# Fitting an antibody Fv to a phage terminase small subunit

The site on this Bacillales phage terminase small subunit poses a mixed chemical problem: leucine, valine and proline lie among glutamine, lysine and acidic side chains on a largely helical surface. A binder has to cover the greasy parts while accommodating their polar neighbours. Nothing here has been assayed, and all structures and effects on binding are model predictions.

Target sequence: MCKIENQTKANMQRLGIYRPEFDQTIQIYSGLIEQYNSLLSELKKSQFKVVEPTTRNNDSMKKSPLIGVLETLRKDILTYSNCLGLTPMGLRKINDDMKNEQKKLSKLEEALINLN

Starting Fv: VH: DVQLQESGPSLVKPSQTLSLTCSVTGDSITSDEWSWIRKFPGNRLEYMGYVDYDGDTYYNPSLKSRISITRDTSKNQYYLDLNSVTTEDTATYYCANDLPAYWGQGTLVTVSA VL: DIVLTQSPATLSVTPGNSVSLSCRASQSILFLLHWYQQKSHESPRLLIKYASVLQSGIPSRFRGRGRGTRFRLSINSVETEDFGMYFCQQLSQYPLTFGGGTKLEIK

This is the structural model for those sequences.
Amino acid sequence: MCKIENQTKANMQRLGIYRPEFDQTIQIYSGLIEQYNSLLSELKKSQFKVVEPTTRNNDSMKKSPLIGVLETLRKDILTYSNCLGLTPMGLRKINDDMKNEQKKLSKLEEALINLN
Amino acid sequence: DVQLQESGPSLVKPSQTLSLTCSVTGDSITSDEWSWIRKFPGNRLEYMGYVDYDGDTYYNPSLKSRISITRDTSKNQYYLDLNSVTTEDTATYYCANDLPAYWGQGTLVTVSA
Amino acid sequence: DIVLTQSPATLSVTPGNSVSLSCRASQSILFLLHWYQQKSHESPRLLIKYASVLQSGIPSRFRGRGRGTRFRLSINSVETEDFGMYFCQQLSQYPLTFGGGTKLEIK
Repeated sequence: MCKIENQTKANMQRLGIYRPEFDQTIQIYSGLIEQYNSLLSELKKSQFKVVEPTTRNNDSMKKSPLIGVLETLRKDILTYSNCLGLTPMGLRKINDDMKNEQKKLSKLEEALINLN
Repeated sequence: DVQLQESGPSLVKPSQTLSLTCSVTGDSITSDEWSWIRKFPGNRLEYMGYVDYDGDTYYNPSLKSRISITRDTSKNQYYLDLNSVTTEDTATYYCANDLPAYWGQGTLVTVSA
Repeated sequence: DIVLTQSPATLSVTPGNSVSLSCRASQSILFLLHWYQQKSHESPRLLIKYASVLQSGIPSRFRGRGRGTRFRLSINSVETEDFGMYFCQQLSQYPLTFGGGTKLEIK
């Protein structure tokens, strides 16, 4: 398991929201973070801007497809962060869902006890 | 959801200009980048170019002297003009957003005398 | 331009079996590769982003792997709806380029 995957699981455990059902989502999330960091590292190595000056007056810039990729990765990372409760809104939703499931399980447990 | 629809003639004569329109619904044309891609007989795909949210363009060098991509933000449409066509420009033409999740349905354009 | 070479050109499979499609890049493109499916009379459909990220709404039997110059698309337990053309596309530099495609057909 990678460092980011382990850190994400540990953070969710401290928040009381970890469940094994999240393991695949945690794996995808950590992979997206690694891809984002790898792309930033590659851009830094090339000592380039994601755009460069062009035109007769040197003020226009050409767009690289890497800018679009970075934007999409950021959006995907935020989406998975929300799903994993690593944002305030996402944490609230998971806690609300957990409360509702606990109510359902308690009612089922009562029903099973009463059947005997 | 974003929808794209190509329109224009299905038959163009050699040496003429192929002109297509892409109508975009579900989003403003100024909020994304919009591209043209064509598929030749035999399933070869070619990226033609884009117009971005600022109106700046990129053209594939293979087409640079013949291609123009423009837009009309008031109509929420963008356009392809390909000059001096030959039978080798016969293809299905797609509009799409750049790095796309969304493609138009495609329109077959035949270049024939 | 970055050339993408897909193999095989045609792959015949009986539904229920698993397959793997190859895409090779002429230079490193990191993970910057998309996979598309195109069925007859339809527009291309994005399956996999960034070599490995499943697009929303795509069945989990599709899986992408690869980095650098070698990429694979796997389909576990092929279903009849999966037959059609598959294209890879690189996002590393303009012009964006596509592979020549792999036709997946019923055996």

Numbering is sequential along each chain, not by an antibody scheme. Each mutant is built on and compared with the template, the best design so far.

## 1. Light-chain Tyr50 and Leu96

Light-chain p.Tyr50Asp/p.Leu96Phe ranks worse and is dropped. In the template, Tyr50 in CDR-L2 covers target Val69 and Leu73 and makes a backbone hydrogen bond with target Gln35, while Leu96 in CDR-L3 rests on target Pro65. The mutant cannot be placed reliably. A carboxylate seems ill-suited to that greasy patch, but either replacement could be responsible.

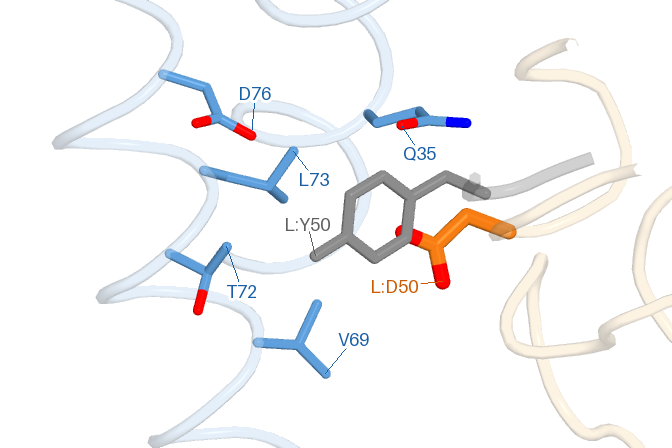
Light-chain p.Tyr50Asp (old side chain gray, new orange) is shown with target Gln35, Val69 and Leu73 (blue). Here and below, any dashes link polar atoms that lie close in one sampled model; the text counts only contacts that most of the models share.

## 2. Light-chain Phe31

Light-chain p.Phe31Gln is predicted to boost binding and becomes the template. The CDR-L1 phenylalanine lies against target Gln35 and Leu39, whereas glutamine hydrogen-bonds to target Gln35 and Ser38. An amide probably suits this polar edge better. Light-chain Tyr50 loses its backbone bond but reaches target Leu32, and light-chain Leu32 takes over contact with target Leu39.

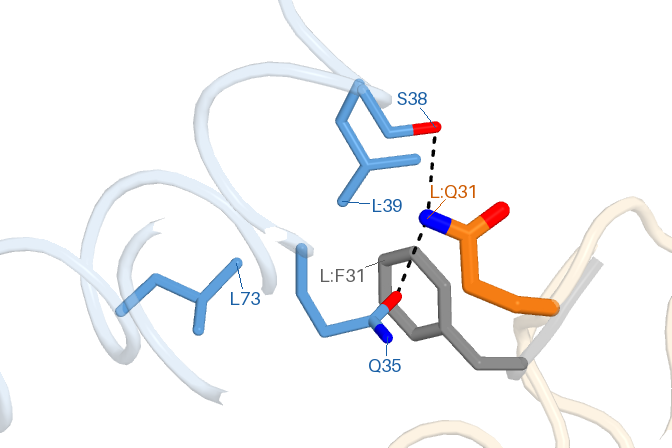
Light-chain p.Phe31Gln is shown with target Gln35, Ser38 and Leu39.

## 3. Light-chain Tyr94

With light-chain p.Tyr94Ser, the design ranks far worse, so tyrosine stays. Its CDR-L3 ring lies across target Lys63, Ser64 and Pro65, and without it no convincing binding arrangement emerges. Serine keeps a hydroxyl but presumably lacks the reach and flat surface to cover this stretch.

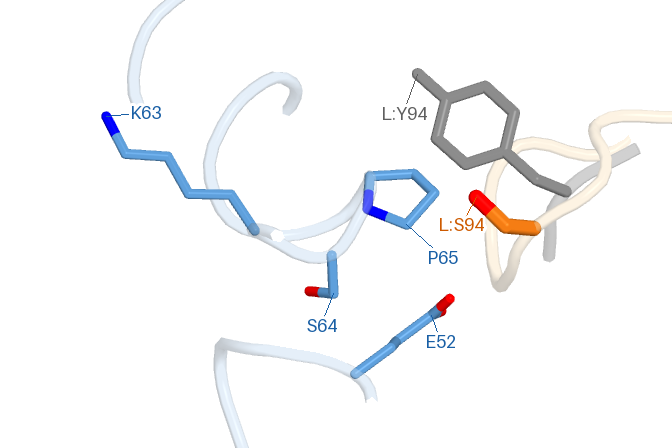
Light-chain p.Tyr94Ser is shown with target Lys63, Ser64 and Pro65.

## 4. Heavy-chain Asp98

Heavy-chain p.Asp98Asn ranks better and is carried forward. The CDR-H3 aspartate hydrogen-bonds to target Thr72, while asparagine only grazes target Gly68 and Thr72, and light-chain Val53 leaves target Ile28. These contacts do not explain the gain. Shedding a negative charge near a helix carrying target Glu71 and Asp76 may help.

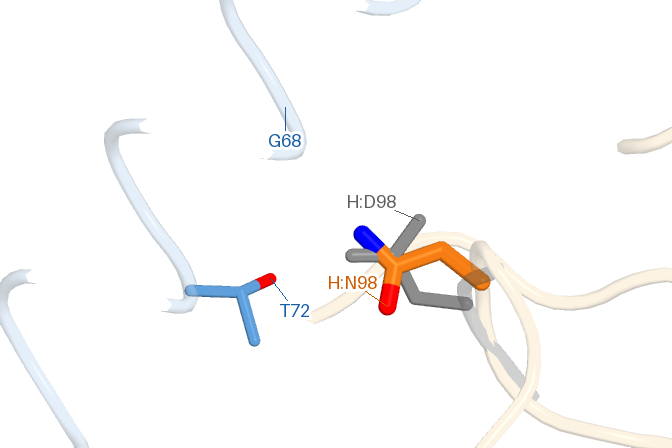
Heavy-chain p.Asp98Asn is shown with target Gly68 and Thr72.

## 5. Heavy-chain Asp52 and light-chain Tyr94

Heavy-chain p.Asp52His with light-chain p.Tyr94Lys is predicted to diminish binding sharply and is discarded. Asp52 in CDR-H2 only brushes target Lys63, while Tyr94 covers target Lys63 through Pro65. The mutant's placement is uncertain. Losing the ring could suffice, and the more positive pair may also repel the target lysine.

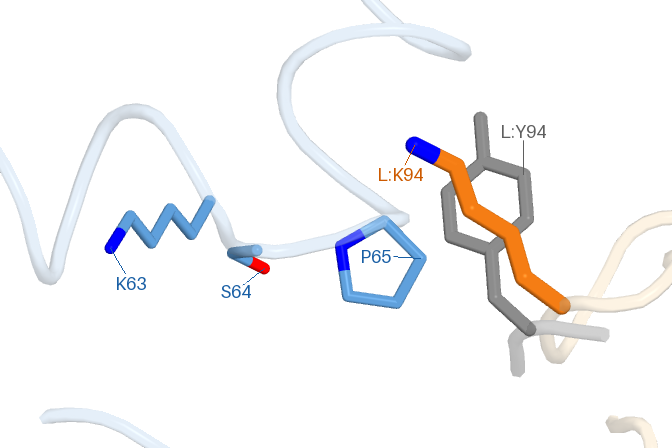
Light-chain p.Tyr94Lys is shown with target Lys63, Ser64 and Pro65.

## 6. Heavy-chain Ser31

Heavy-chain p.Ser31Gly leaves the ranking essentially unchanged, and the template stands. Both residues hydrogen-bond to target Lys75 through the CDR-H1 backbone, which probably makes the side chain dispensable.

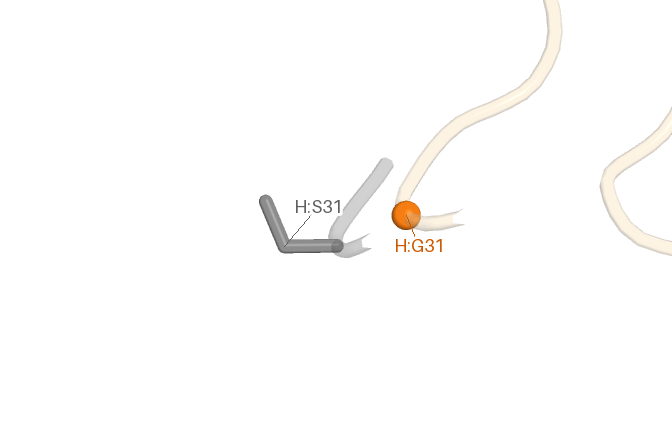
Heavy-chain p.Ser31Gly is shown, with no target residue close enough to draw.

## 7. Light-chain Leu32 and Tyr94

The light-chain pair p.Leu32Pro/p.Tyr94Glu ranks far worse and is not kept. It removes both the CDR-L1 leucine touching target Leu39 and Val69 and the ring over target Pro65, leaving no dependable model of the complex. Proline may distort the loop, and glutamate cannot mimic an aromatic face, but their effects are inseparable here.

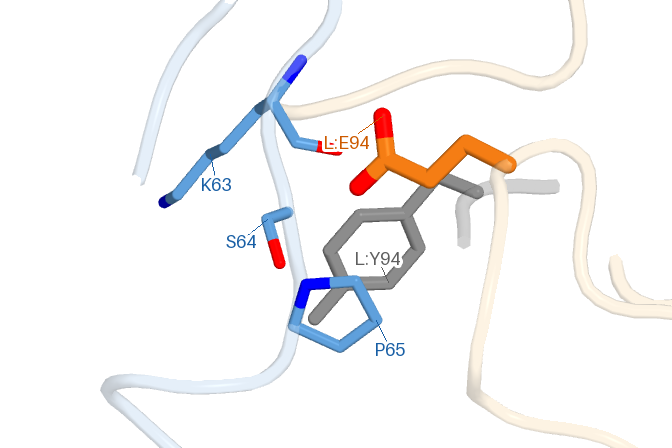
Light-chain p.Tyr94Glu, laid onto the earlier design's pose, is shown with target Lys63, Ser64 and Pro65.

## 8. Light-chain Tyr50

Light-chain p.Tyr50Thr is predicted to diminish binding, so the template is retained. Tyrosine spans target Gln35, Val69 and Leu73; threonine offers only a backbone hydrogen bond with that glutamine. The Fv shifts, gaining light-chain contacts with target Leu39 and Leu66 but losing the salt bridge from light-chain Arg67 to target Glu42. Threonine apparently cannot replace the ring's broad surface.

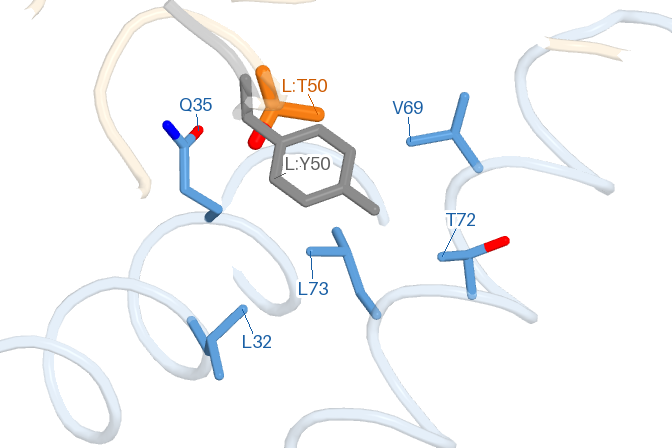
Light-chain p.Tyr50Thr is shown with target Gln35, Val69 and Leu73.

## 9. Heavy-chain Leu99 and light-chain Tyr94

Combining heavy-chain p.Leu99Gln with light-chain p.Tyr94Met gives a mutant that ranks worse and is set aside. The CDR-H3 leucine touches target Val69, whereas glutamine lies against target Thr72. Methionine just skims target Pro65, giving up tyrosine's contacts with target Lys63 and Ser64. Either loss of nonpolar cover could account for the decline.

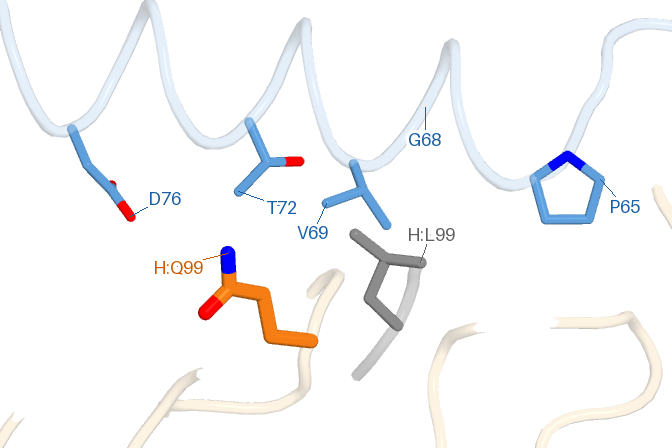
Heavy-chain p.Leu99Gln is shown with target Val69 and Thr72.

## 10. Heavy-chain Glu33

Heavy-chain p.Glu33Tyr ranks better and supplies the new template. The CDR-H1 glutamate, salt-bridged to target Lys63 in the starting design, by now hardly reaches it. Tyrosine hydrogen-bonds to target Lys63 and Glu71 and settles over target Gly68. Glycine's lack of a side chain likely leaves room for the ring, whose hydroxyl can both donate and accept. Heavy-chain Tyr53 also engages target Glu71, and heavy-chain Asn98 bonds to the backbone of target Gly68.

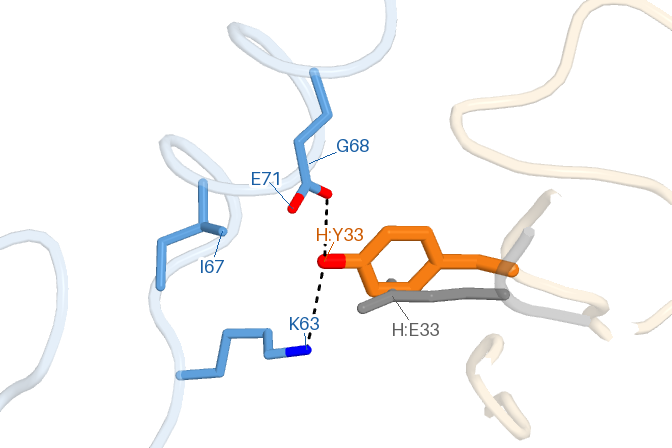
Heavy-chain p.Glu33Tyr is shown with target Lys63, Gly68 and Glu71.

## 11. Light-chain Leu32 and Ser92

Light-chain p.Leu32Met/p.Ser92Thr is predicted to boost binding, and both replacements go forward. Methionine keeps leucine's contact with target Val69 but trades target Leu39 for Leu66. In CDR-L3, serine grazes target Pro65, while threonine lightly touches target Ser64 through Leu66. Light-chain Leu91 gains target Val69, although the light-chain links from Gln31 to target Ser38 and Arg67 to target Glu42 disappear. Better nonpolar fit may outweigh these losses, but neither replacement can be credited alone.

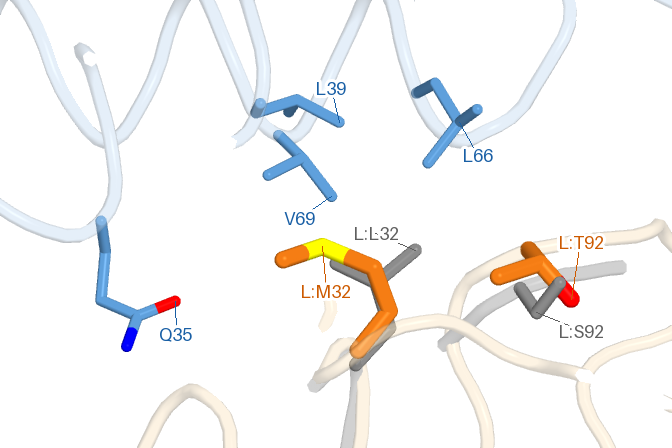
Light-chain p.Leu32Met/p.Ser92Thr is shown with target Leu39, Leu66 and Val69.

## 12. Light-chain Thr92

Light-chain p.Thr92Val ranks about level with the template and is not adopted. Valine sits against target Leu66, which threonine only brushes. The two have similar shapes, and the hydroxyl appears unimportant.

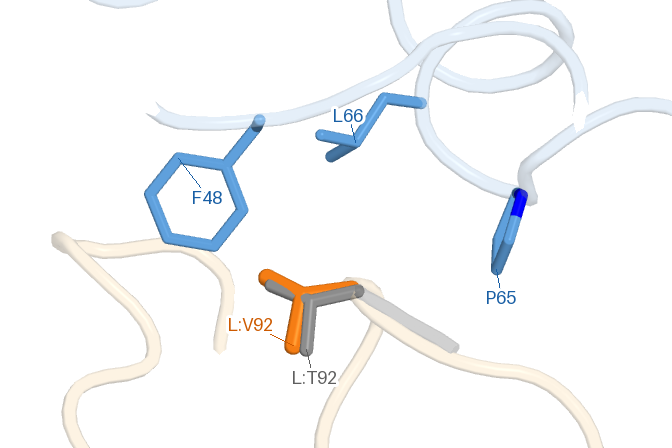
Light-chain p.Thr92Val is shown with target Pro65 and Leu66.

## 13. Light-chain Tyr50

For light-chain p.Tyr50Leu, predicted binding diminishes greatly, and tyrosine remains. Leucine keeps contact with target Gln35, Val69 and Leu73 and adds a backbone bond with the glutamine, but misses target Leu32. Despite some light-chain gains, heavy-chain Tyr33 loses target Gly68 and Glu71, and heavy-chain Leu99 loses target Thr72. Local contacts hardly explain so large a drop; the ring may help seat both chains.

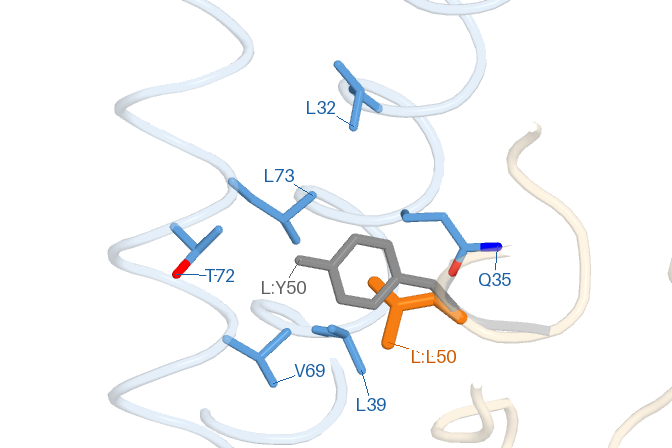
Light-chain p.Tyr50Leu is shown with target Leu32, Gln35, Val69 and Leu73.

## 14. Heavy-chain Tyr59

Heavy-chain p.Tyr59Phe makes no appreciable difference to predicted binding and is left out. The CDR-H2 tyrosine just reaches target Asn57, and phenylalanine has no consistent partner, suggesting a peripheral position.

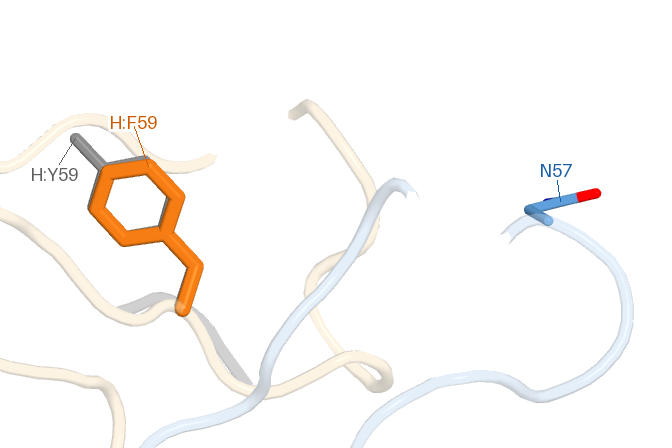
Heavy-chain p.Tyr59Phe is shown with target Asn57.

## 15. Light-chain Leu91

Light-chain p.Leu91Lys ranks far worse, leaving the template in place. The CDR-L3 leucine rests on target Val69, and the lysine mutant finds no reliable orientation. Burying a charge against this nonpolar residue is the likely cost.

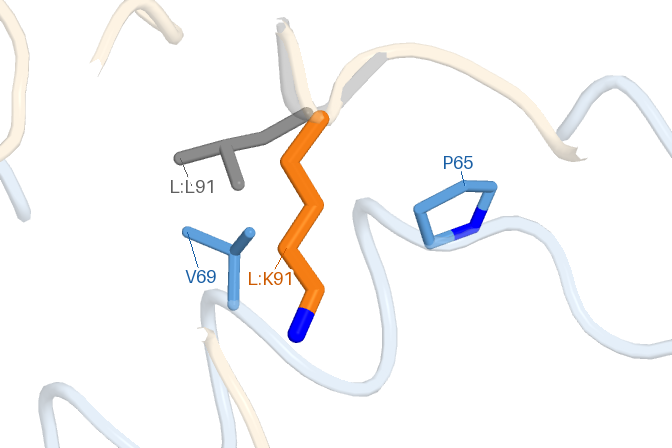
Light-chain p.Leu91Lys, laid onto the earlier design's pose, is shown with target Pro65 and Val69.

## 16. Light-chain Leu54

Light-chain p.Leu54Phe ranks about the same and is not retained. In CDR-L2, leucine skims target Gln24 and Ile28, while phenylalanine lies against target Gln27 and Ile28. Extra contact at this edge seems to add little.

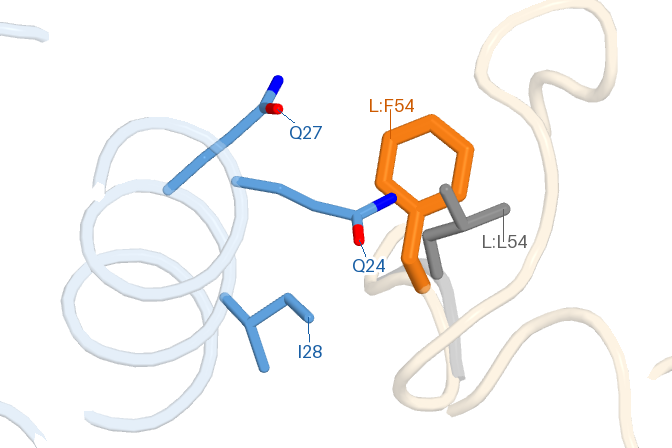
Light-chain p.Leu54Phe is shown with target Gln24, Gln27 and Ile28.

## The resulting design

The best design is mutant 11, carrying heavy-chain p.Glu33Tyr/p.Asp98Asn and light-chain p.Phe31Gln/p.Leu32Met/p.Ser92Thr. It ranks far better than the start, with a confidently modelled interface.

Final Fv: VH: DVQLQESGPSLVKPSQTLSLTCSVTGDSITSDYWSWIRKFPGNRLEYMGYVDYDGDTYYNPSLKSRISITRDTSKNQYYLDLNSVTTEDTATYYCANNLPAYWGQGTLVTVSA VL: DIVLTQSPATLSVTPGNSVSLSCRASQSILQMLHWYQQKSHESPRLLIKYASVLQSGIPSRFRGRGRGTRFRLSINSVETEDFGMYFCQQLTQYPLTFGGGTKLEIK

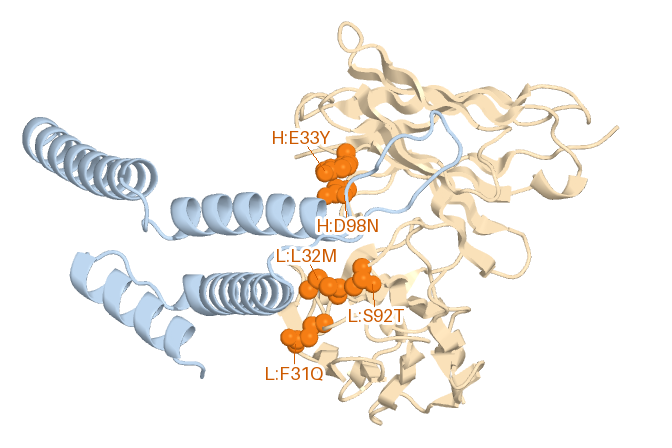
The final complex shows the target in pale blue, the binder in pale orange and side chains differing from the start as orange spheres.

## What this target wants

The predictions favor a nonpolar centre flanked by aromatic rings. Light-chain Met32 and Leu91 and heavy-chain Leu99 converge on target Val69. Light-chain Tyr50 spans target Leu32, Gln35, Val69 and Leu73, while light-chain Tyr94 and Leu96 cover target Pro65.

Around that centre, the predictions favor neutral hydrogen-bonding side chains: heavy-chain Tyr33 over target Gly68 and Glu71, heavy-chain Asn98 beside target Thr72, and light-chain Gln31 at target Gln35. Modelled salt bridges join heavy-chain Asp52 to target Lys63 and light-chain Lys49 to target Asp76, though neither is tested alone.

Heavy-chain positions 31 and 59 and light-chain positions 54 and 92 tolerate the modest replacements tried. The predictions argue against placing a charge on target Val69 or giving up the ring at light-chain position 50 or 94.